# Varying a minibinder against an ABM domain-containing protein

The surface covered by the binder is a patch of helix, loop and strand on an ABM domain-containing protein from Alphaproteobacteria. Several methionines lie there, along with other nonpolar side chains and some charged ones.

Target sequence: MKTLLLFTLINLSGAGAAFAETCGTVKDDTATTAEIVEFRLVDGATQEQFLASAQATTEYLCETDGFVRRSLSRDETGLWTDYVEWTSAELAKTAAEAAMQREDMMPFMMAIDPETISLRYADISTIE

The starting minibinder, 63 residues long: MEEDSLEEFFREYAEIFRLIKESPNLEEIREELRYAKKNSSGIARIVAKFMLIYLEREMERRR

Co-folded model of the target and the binder:
């Protein structure tokens, strides 16, 4: 019977240095453009189901060039606002074109009543 | 003036969504969307692609 002595080697050569990028972390990027979308959900869609469908959109945005931050809100009447900040309007529009081609955006898009959508872009001002 | 792809997408998407709600002949709309998906580009093709998926699910639900 042999007792095997296990040596715990601390390998400091950088092996396993993986970073998980956390979306929603404040970045150094300066937001210059707000993308503001208002909408209502289709009949039968619940807030819980809609928020679950929004997960793919969040993952996409987190990896998209120019994305700064996002807030998704709903008022007492059931009006949703998807407020997204971008480093430029051009990057916001490029990201939208690419998003429209993704199958994993379908559950999110199908939950929204397209007859209720309002979209606008606005310049962001810094107030000191 | 001609730009905002997202605005154009939503406008066209809403129009087709309304047609589906009001049409007595979903088979005809399906053929039109299939044609647009195959023969269009840009926003029209993207809208046709998404609306076909929605329409197929709606037709199945009504069965």
């Amino acid at each position: 019977m042999k007792t095997l002595l296990l040596f715990t080697l601390i390998n400091l050569s950088g092996a396993g240095a993986a970073f998980a990028e956390t979306c929603g972390t404040v970045k150094d990027d300066t937001a210059t453009t707000a993308e503001i979308v208002e909408f209502r959900l289709v009949d039968g869609a619940t807030q819980e189901q809609f928020l679950a469908s929004a997960q793919a959109t969040t993952e996409y945005l987190c990896e998209t060039d120019g994305f700064v931050r996002r807030s998704l809100s709903r008022d007492e009447t059931g009006l949703w606002t998807d407020y997204v900040e971008w480093t430029s309007a051009e990057l916001a529009k490029t990201a939208a074109e690419a998003a429209m081609q993704r199958e994993d955006m379908m559950p999110f898009m199908m939950a929204i009543d397209p007859e209720t959508i309002s979209l606008r872009y606005a310049d962001i001002s810094t107030i000191e | 003036m001609e730009e905002d792809s997202l605005e154009e997408f939503f406008r066209e998407y809403a129009e087709i969504f309304r047609l589906i709600k009001e049409s007595p002949n979903l088979e005809e709309i399906r053929e039109e969307l299939r044609y647009a998906k195959k023969n269009s580009s840009g926003i029209a093709r993207i809208v046709a692609k998404f609306m076909l998926i929605y329409l197929e699910r709606e037709m199945e639900r009504r069965r």

All structures are computed, and each gain or loss in binding is a structure prediction model's assessment of the interface, with nothing measured. Every variant is made from, and compared with, the reference, meaning the best design so far. Changes always refer to binder residues.

## F50Y/I53L

Both changes fall in helix 3. The starting design cannot be placed reliably on the target, so the old residues have no known partners.

Predicted binding is improved, and this variant becomes the reference. Y50 lies against target M100, M106 and M109 and hydrogen bonds to the backbone of target M100 and R102, while L53 meets target M106. The added hydroxyl may help fix the ring among the methionines, though either change could be responsible.

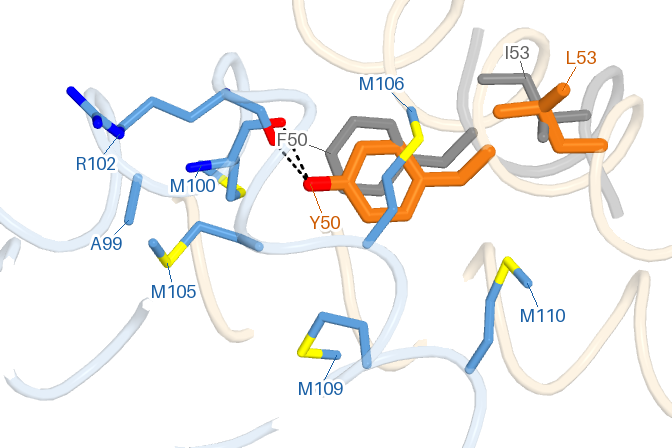
F50Y/I53L near target M100, R102, M106 and M109, with old side chains in gray, new ones in orange and target residues in blue. The close-ups each come from a single predicted structure, whose polar contacts are dashed; the discussion ignores those that don't recur across predictions.

## Y13I/I46N

Y13, in helix 1, rests against target M109 and P114. I46, in helix 3, contacts target M100 and Q101.

The variant is inferior by the score and is dropped. Its position on the target becomes uncertain. Losing a broad ring and putting a polar amide beside a methionine could each weaken the nonpolar contact.

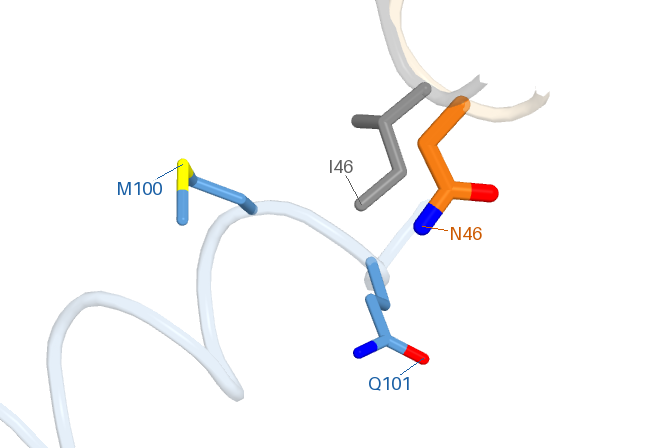
I46N beside target M100 and Q101, with the variant overlaid on the reference pose.

## E7P/I43E

E7 in helix 1 leans on target L119, and I43 in helix 3 on target M100.

Predicted affinity decreases, so the reference stands. No dependable binding mode emerges. Proline lacks the backbone NH used in helical hydrogen bonding and may distort helix 1, while glutamate brings a charge toward a nonpolar partner.

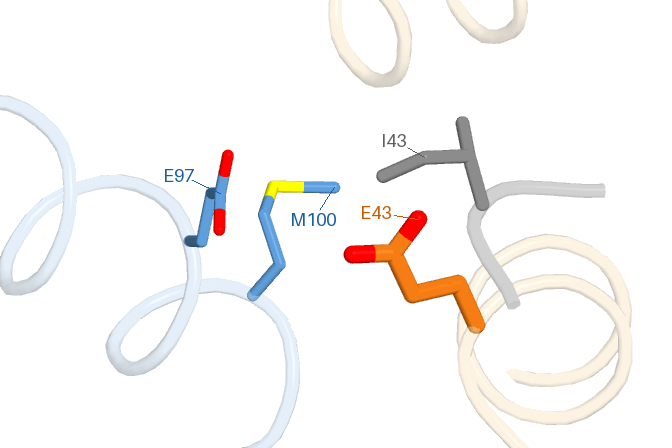
I43E with target E97 and M100.

## F9W/I46D/K49L

F9 in helix 1 and I46 both touch target M100, with I46 also reaching target Q101. K49 in helix 3 lies along target E103 and M106 and forms a salt bridge with the glutamate.

This variant is expected to be a weaker binder and is set aside. The model cannot settle on a placement. Plausible costs include crowding by tryptophan, a partly buried aspartate and the missing charge pair.

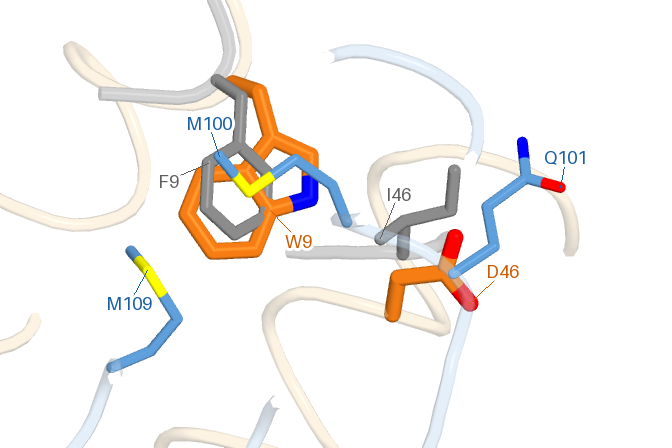
I46D and F9W among target M100, Q101 and M109.

## N25D/I43V/K49I/L53M

N25 sits in a loop and has no consistent target partner. I43 meets target M100, K49 pairs with target E103, and both K49 and L53 touch target M106.

Together the changes are predicted to weaken binding, and none is kept. The docking is again unreliable. Isoleucine cannot form the salt bridge, which is one possible cause among four changes.

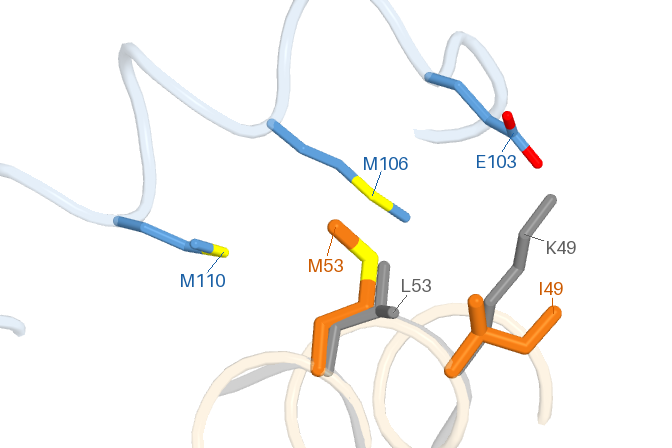
K49I and L53M near target E103, M106 and M110, with the variant overlaid on the reference pose.

## M1Y/D4S/L6Y

In the N-terminal loop, M1 makes no lasting contact and D4 only grazes target K93. L6, in helix 1, nestles among target A96, M100 and L119.

Predicted binding is reduced and the reference stays. The variant has no well-defined pose. Position 6 is the most engaged of the three, and its nonpolar surroundings may accommodate a tyrosine hydroxyl poorly.

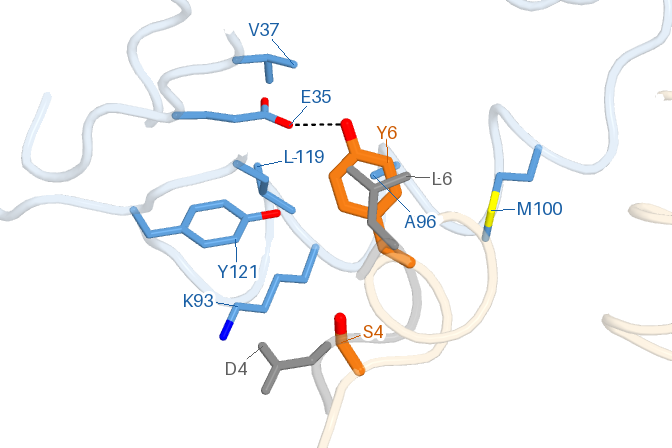
L6Y and D4S with target K93, A96, M100 and L119.

## D4T/F17Y

D4 has only its marginal contact with target K93. F17, farther along in helix 1, covers target V42, P114 and E115.

Predicted affinity increases, and both changes are carried forward. T4 sits more fully against target K93, and Y17 keeps the same three partners. Threonine may fit the lysine's hydrocarbon stem better, and a hydroxyl may suit the polar edge near target E115, but their contributions are not separated.

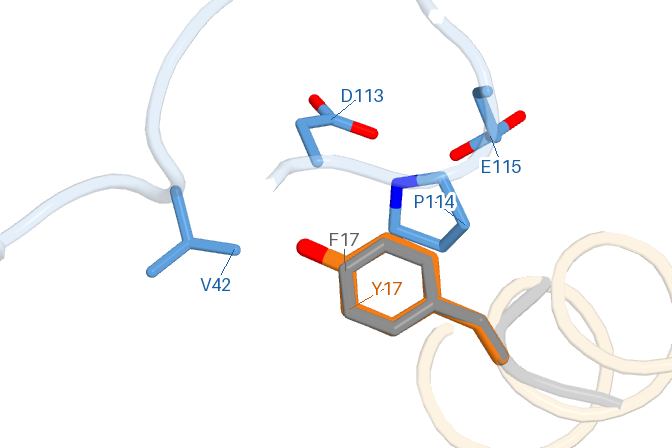
F17Y beside target V42, D113, P114 and E115.

## F10D/K49Y

F10, in helix 1, lies on target M109, I117 and L119. K49 bridges to target E103 and touches target M106.

The variant is far inferior by the score and is discarded. No credible placement remains. Aspartate would be costly to bury among three hydrophobic side chains, and tyrosine gives up the charge pair as well.

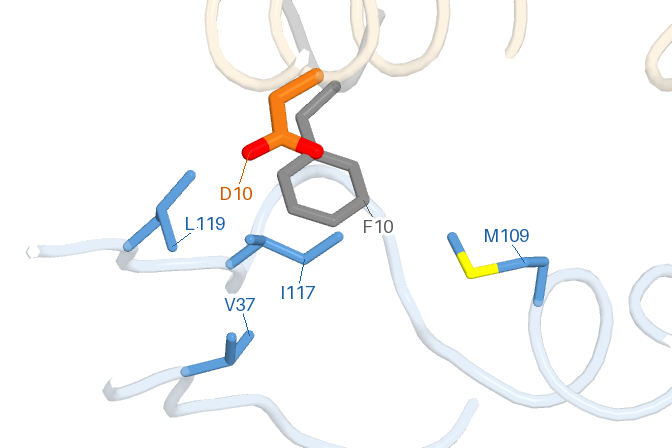
F10D near target M109, I117 and L119, with the variant overlaid on the reference pose.

## L6F/F10L/R34E

L6 contacts target A96, M100 and L119, and F10, one turn along, contacts target M109, I117 and L119. R34 in helix 2 has no regular partner on the target.

A much stronger binder is expected, and this becomes the reference. F6 retains all three partners, L10 keeps target I117 and L119, and E34 remains unengaged. Binder Y50 and Y54 gain contact with target M110 as binder R57 loses its side-on contact there, and Y54 hydrogen bonds to the backbone of target M109. Shifting bulk from position 10 to 6 may let both helices seat better.

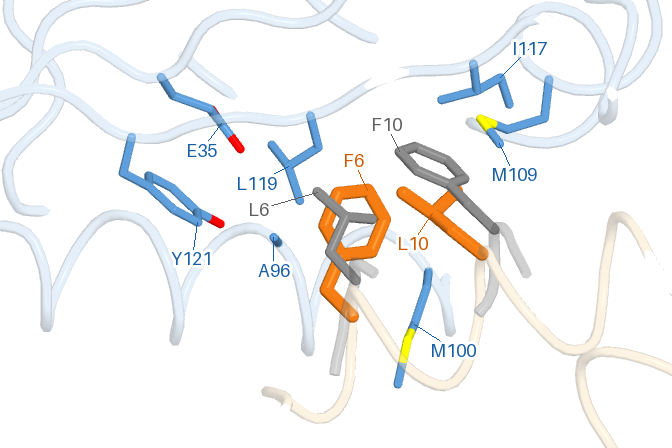
L6F and F10L among target A96, M100, M109, I117 and L119.

## F6A/L10F/Y17F/R57K

F6 occupies the site formed by target A96, M100 and L119. L10 touches target I117 and L119, and Y17 target P114 and E115. R57, in helix 3, hydrogen bonds to the backbone of target M110.

Predicted affinity decreases sharply, and the variant is dropped. A6 hardly reaches its partners and K57 only brushes target M110. F10 and F17 regain target M109 and V42, respectively, but binder I43 and I46 lose target M100. The space left by alanine is a likely contributor.

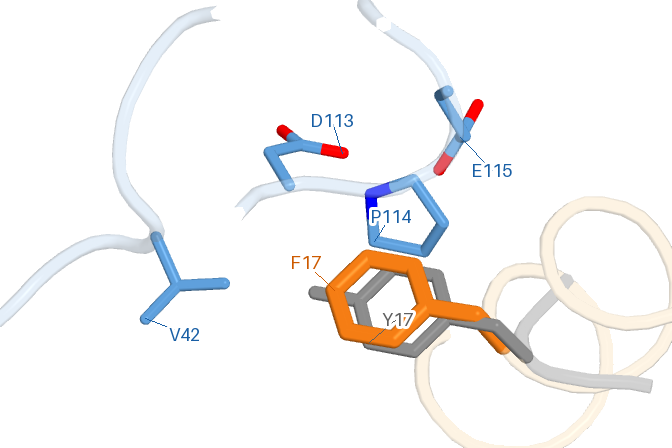
Y17F with target V42, D113, P114 and E115.

## Y13W/Y17H/R57Q

Y13 lies on target M109 and P114 and hydrogen bonds to the M109 backbone. Y17 meets target P114 and E115, and R57 bonds to the target M110 backbone.

By the score this variant is inferior, so the reference holds. W13 adds target I117 and H17 hydrogen bonds to target E115. However, the backbone bonds from positions 13 and 57 disappear, as do those from binder Y54 to target M109 and I112. The new contacts apparently fail to compensate.

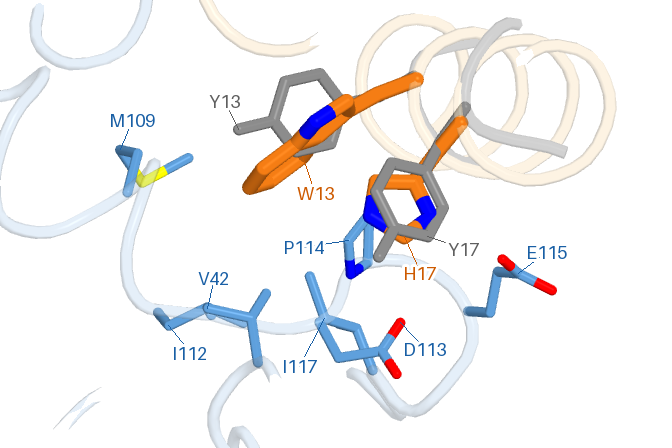
Y13W and Y17H near target M109, P114, E115 and I117.

## L10I/Y17F

L10 spans target I117 and L119, while Y17 rests on target P114 and E115.

The pair is predicted to weaken binding and is not retained. I10 touches only target I117, although F17 adds target V42 and D113. Binder Y13 and Y54 lose contacts around target M109 and M110. Isoleucine's branching near the backbone may alter how the helix sits, or the tyrosine hydroxyl may be missed.

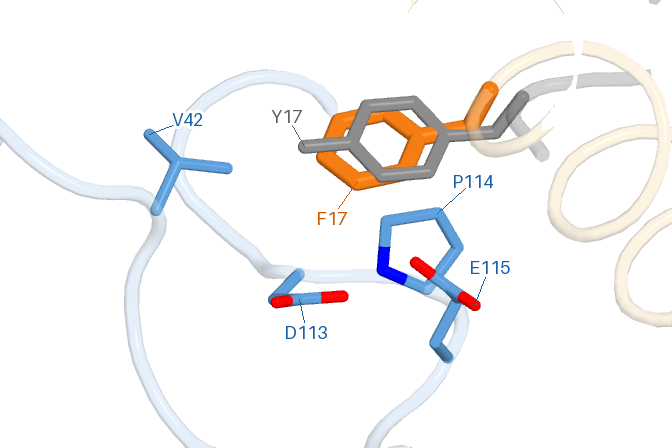
Y17F against target V42, D113, P114 and E115.

## F9M/Y13W/Y17M/I46V

F9 and I46 share target M100, and I46 also meets target Q101. Y13 engages target M109 and P114, and Y17 target P114 and E115.

Predicted binding is greatly reduced, leaving the reference in place. The model finds no trustworthy arrangement. Removing two rings, enlarging a third and shortening I46 probably disrupts the fit at several points.

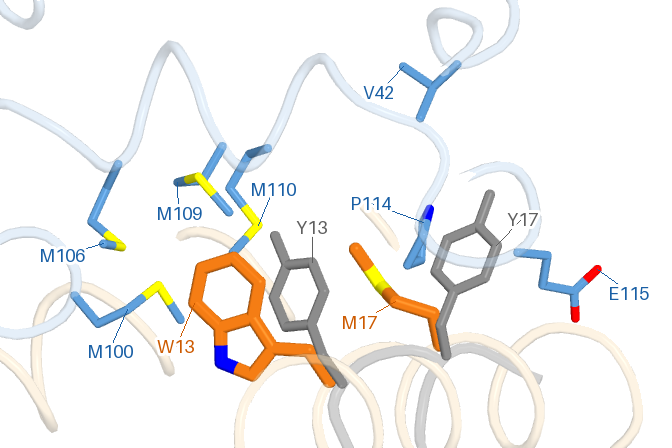
Y13W and Y17M near target V42, M109, P114 and E115.

## S5P/Y54A

S5, at the start of helix 1, touches target E97. Y54 in helix 3 contacts target M110 and P114 and hydrogen bonds to the backbone of target M109 and I112.

Predicted binding is essentially unchanged, and the reference is kept. P5 still meets target E97, whereas A54 just skims target M110. Either Y54 matters less than its contacts suggest, or proline, often comfortable at a helix start, offsets its loss.

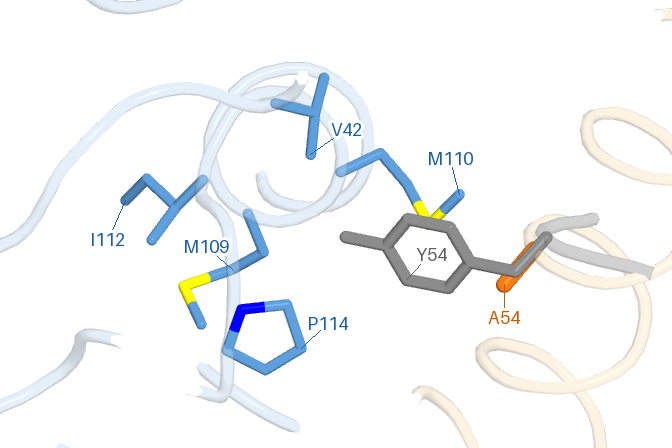
Y54A with target M109, M110, I112 and P114.

## K49L/L53Y

K49 makes its salt bridge to target E103, and L53 lies across target M106 and M110.

A weaker binder is expected, and neither change is kept. L49 touches target M106, Y53 retains only target M110, and binder R45 takes over the pairing with target E103. Binder I46 loses target M100, and binder R57 moves its backbone bond from target M110 to D43. This suggests that helix 3 shifts into a poorer fit.

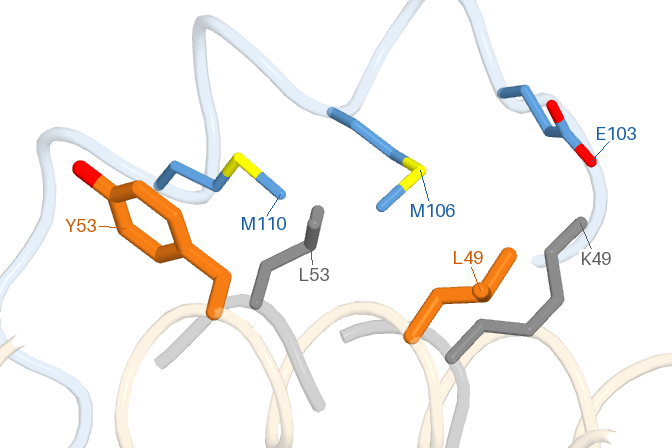
K49L and L53Y beside target E103, M106 and M110.

## S5P/R18K/M51S/E60K

S5 contacts target E97, and R18 in helix 1 forms a salt bridge with target E115. M51 and E60, in helix 3, have no persistent target contacts.

This variant is superior by the score and becomes the reference. P5 keeps target E97, K18 touches target E115 without the salt bridge, and S51 and K60 stay unengaged. Binder Y17 gains target D113, while binder L10, Y13 and Y54 each lose a contact. The contacts do not explain the gain, though added positive charge may suit this acidic target.

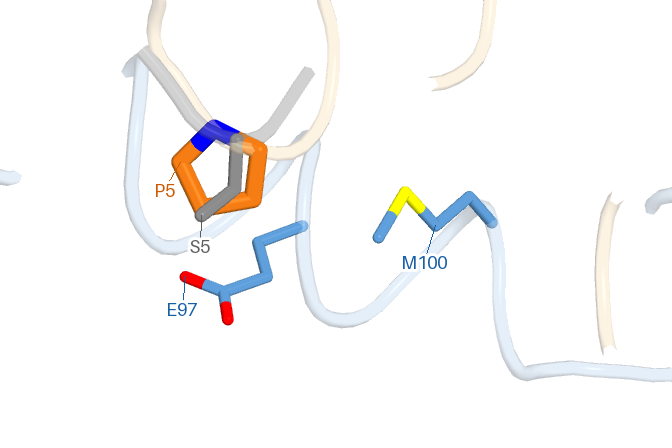
S5P next to target E97 and M100.

## K37R/I43V

K37 in helix 2 has no stable target partner, and I43 now only grazes target M100.

Predicted affinity stays about level, so the reference is unchanged. R37 is likewise unengaged and V43 keeps the faint contact. Conservative changes at such peripheral positions seem to matter little.

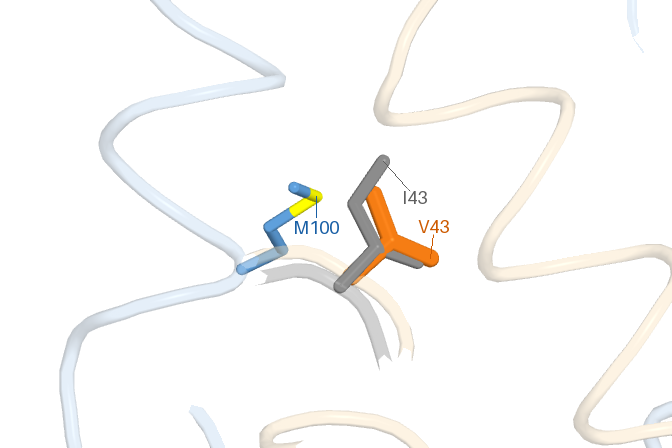
I43V beside target M100.

## F6K/Y13F/K18R/K49R

F6 sits among target A96, M100 and L119. Y13 touches target P114, K18 touches target E115, and K49 pairs with target E103.

These changes are predicted to weaken binding substantially and are discarded. K6 forms a salt bridge with target E35 but loses target M100. F13 and R18 keep their partners, while R49 trades target E103 for target M106 and the Q101 backbone. Binder Y50 loses target M110. A new charge pair probably cannot repay the loss of the ring at position 6.

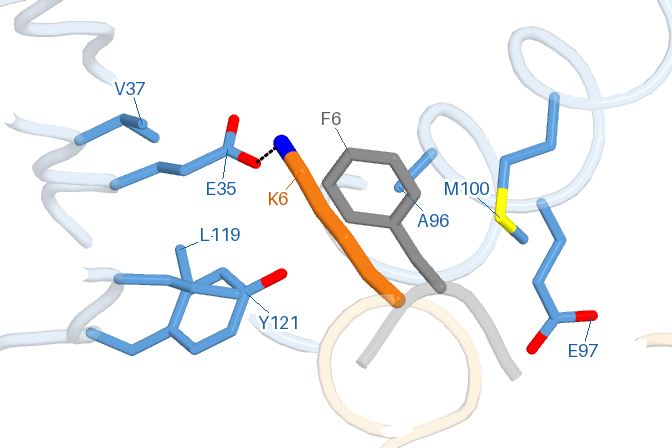
F6K with target E35, A96, M100 and L119.

## E7P/A14Y/Y17Q/I43V

In helix 1, E7 touches target L119, A14 touches target P114, and Y17 covers target V42, D113, P114 and E115. I43 is in marginal contact with target M100.

The variant is expected to bind far more weakly and is dropped. Its pose is unresolved. Since I43V was tolerated with K37R, the likelier causes are proline within the helix, crowding at position 14 and the lost ring at 17.

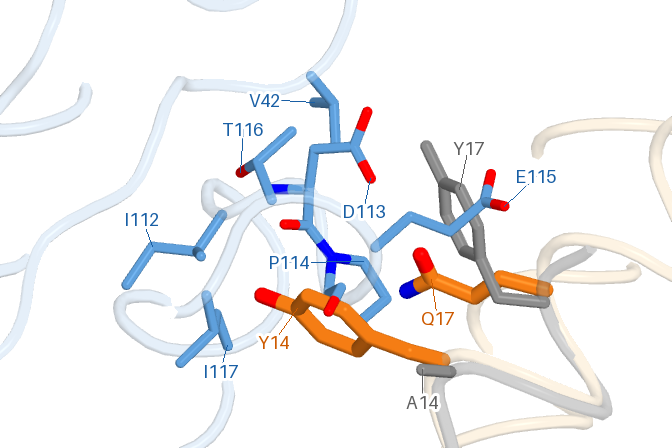
A14Y and Y17Q near target V42, D113, P114 and E115, with the variant overlaid on the reference pose.

## What this target asks of a binder

The best design carries D4T/S5P/L6F/F10L/F17Y/R18K/R34E/F50Y/M51S/I53L/E60K. It has a confidently modelled interface and is far superior to the start by the score.

Final sequence: MEETPFEEFLREYAEIYKLIKESPNLEEIREELEYAKKNSSGIARIVAKYSLLYLEREMKRRR

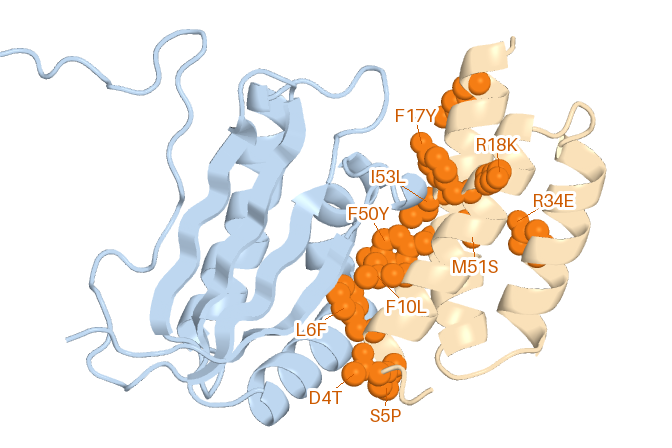
The final complex, with the target in pale blue, the binder in pale orange and side chains that differ from the start as orange spheres.

The predictions favor a nonpolar face built from helices 1 and 3, though no change was tested alone. In helix 1, that means phenylalanine at 6 against target A96, M100 and L119, phenylalanine at 9 on target M100, and leucine at 10 on target I117. Tyrosines at 13 and 17, with a small alanine at 14, surround target P114. In helix 3, I46, Y50 and L53 together cover target M100, M106, M109 and M110.

At the rim, the predictions favor positive side chains. Binder K49 pairs with target E103, K21 pairs with target E115, and R57 hydrogen bonds to the backbone of target M110. Every variant that replaced K49 or R57 fared worse, always with other changes alongside.

The predictions argue against charged or polar residues at binder positions 6, 10 and 46, alanine at 6, bulk at 14, and proline at 7, although proline is accepted at 5. An extra hydrogen bond or salt bridge did not rescue variants that disturbed the fit elsewhere.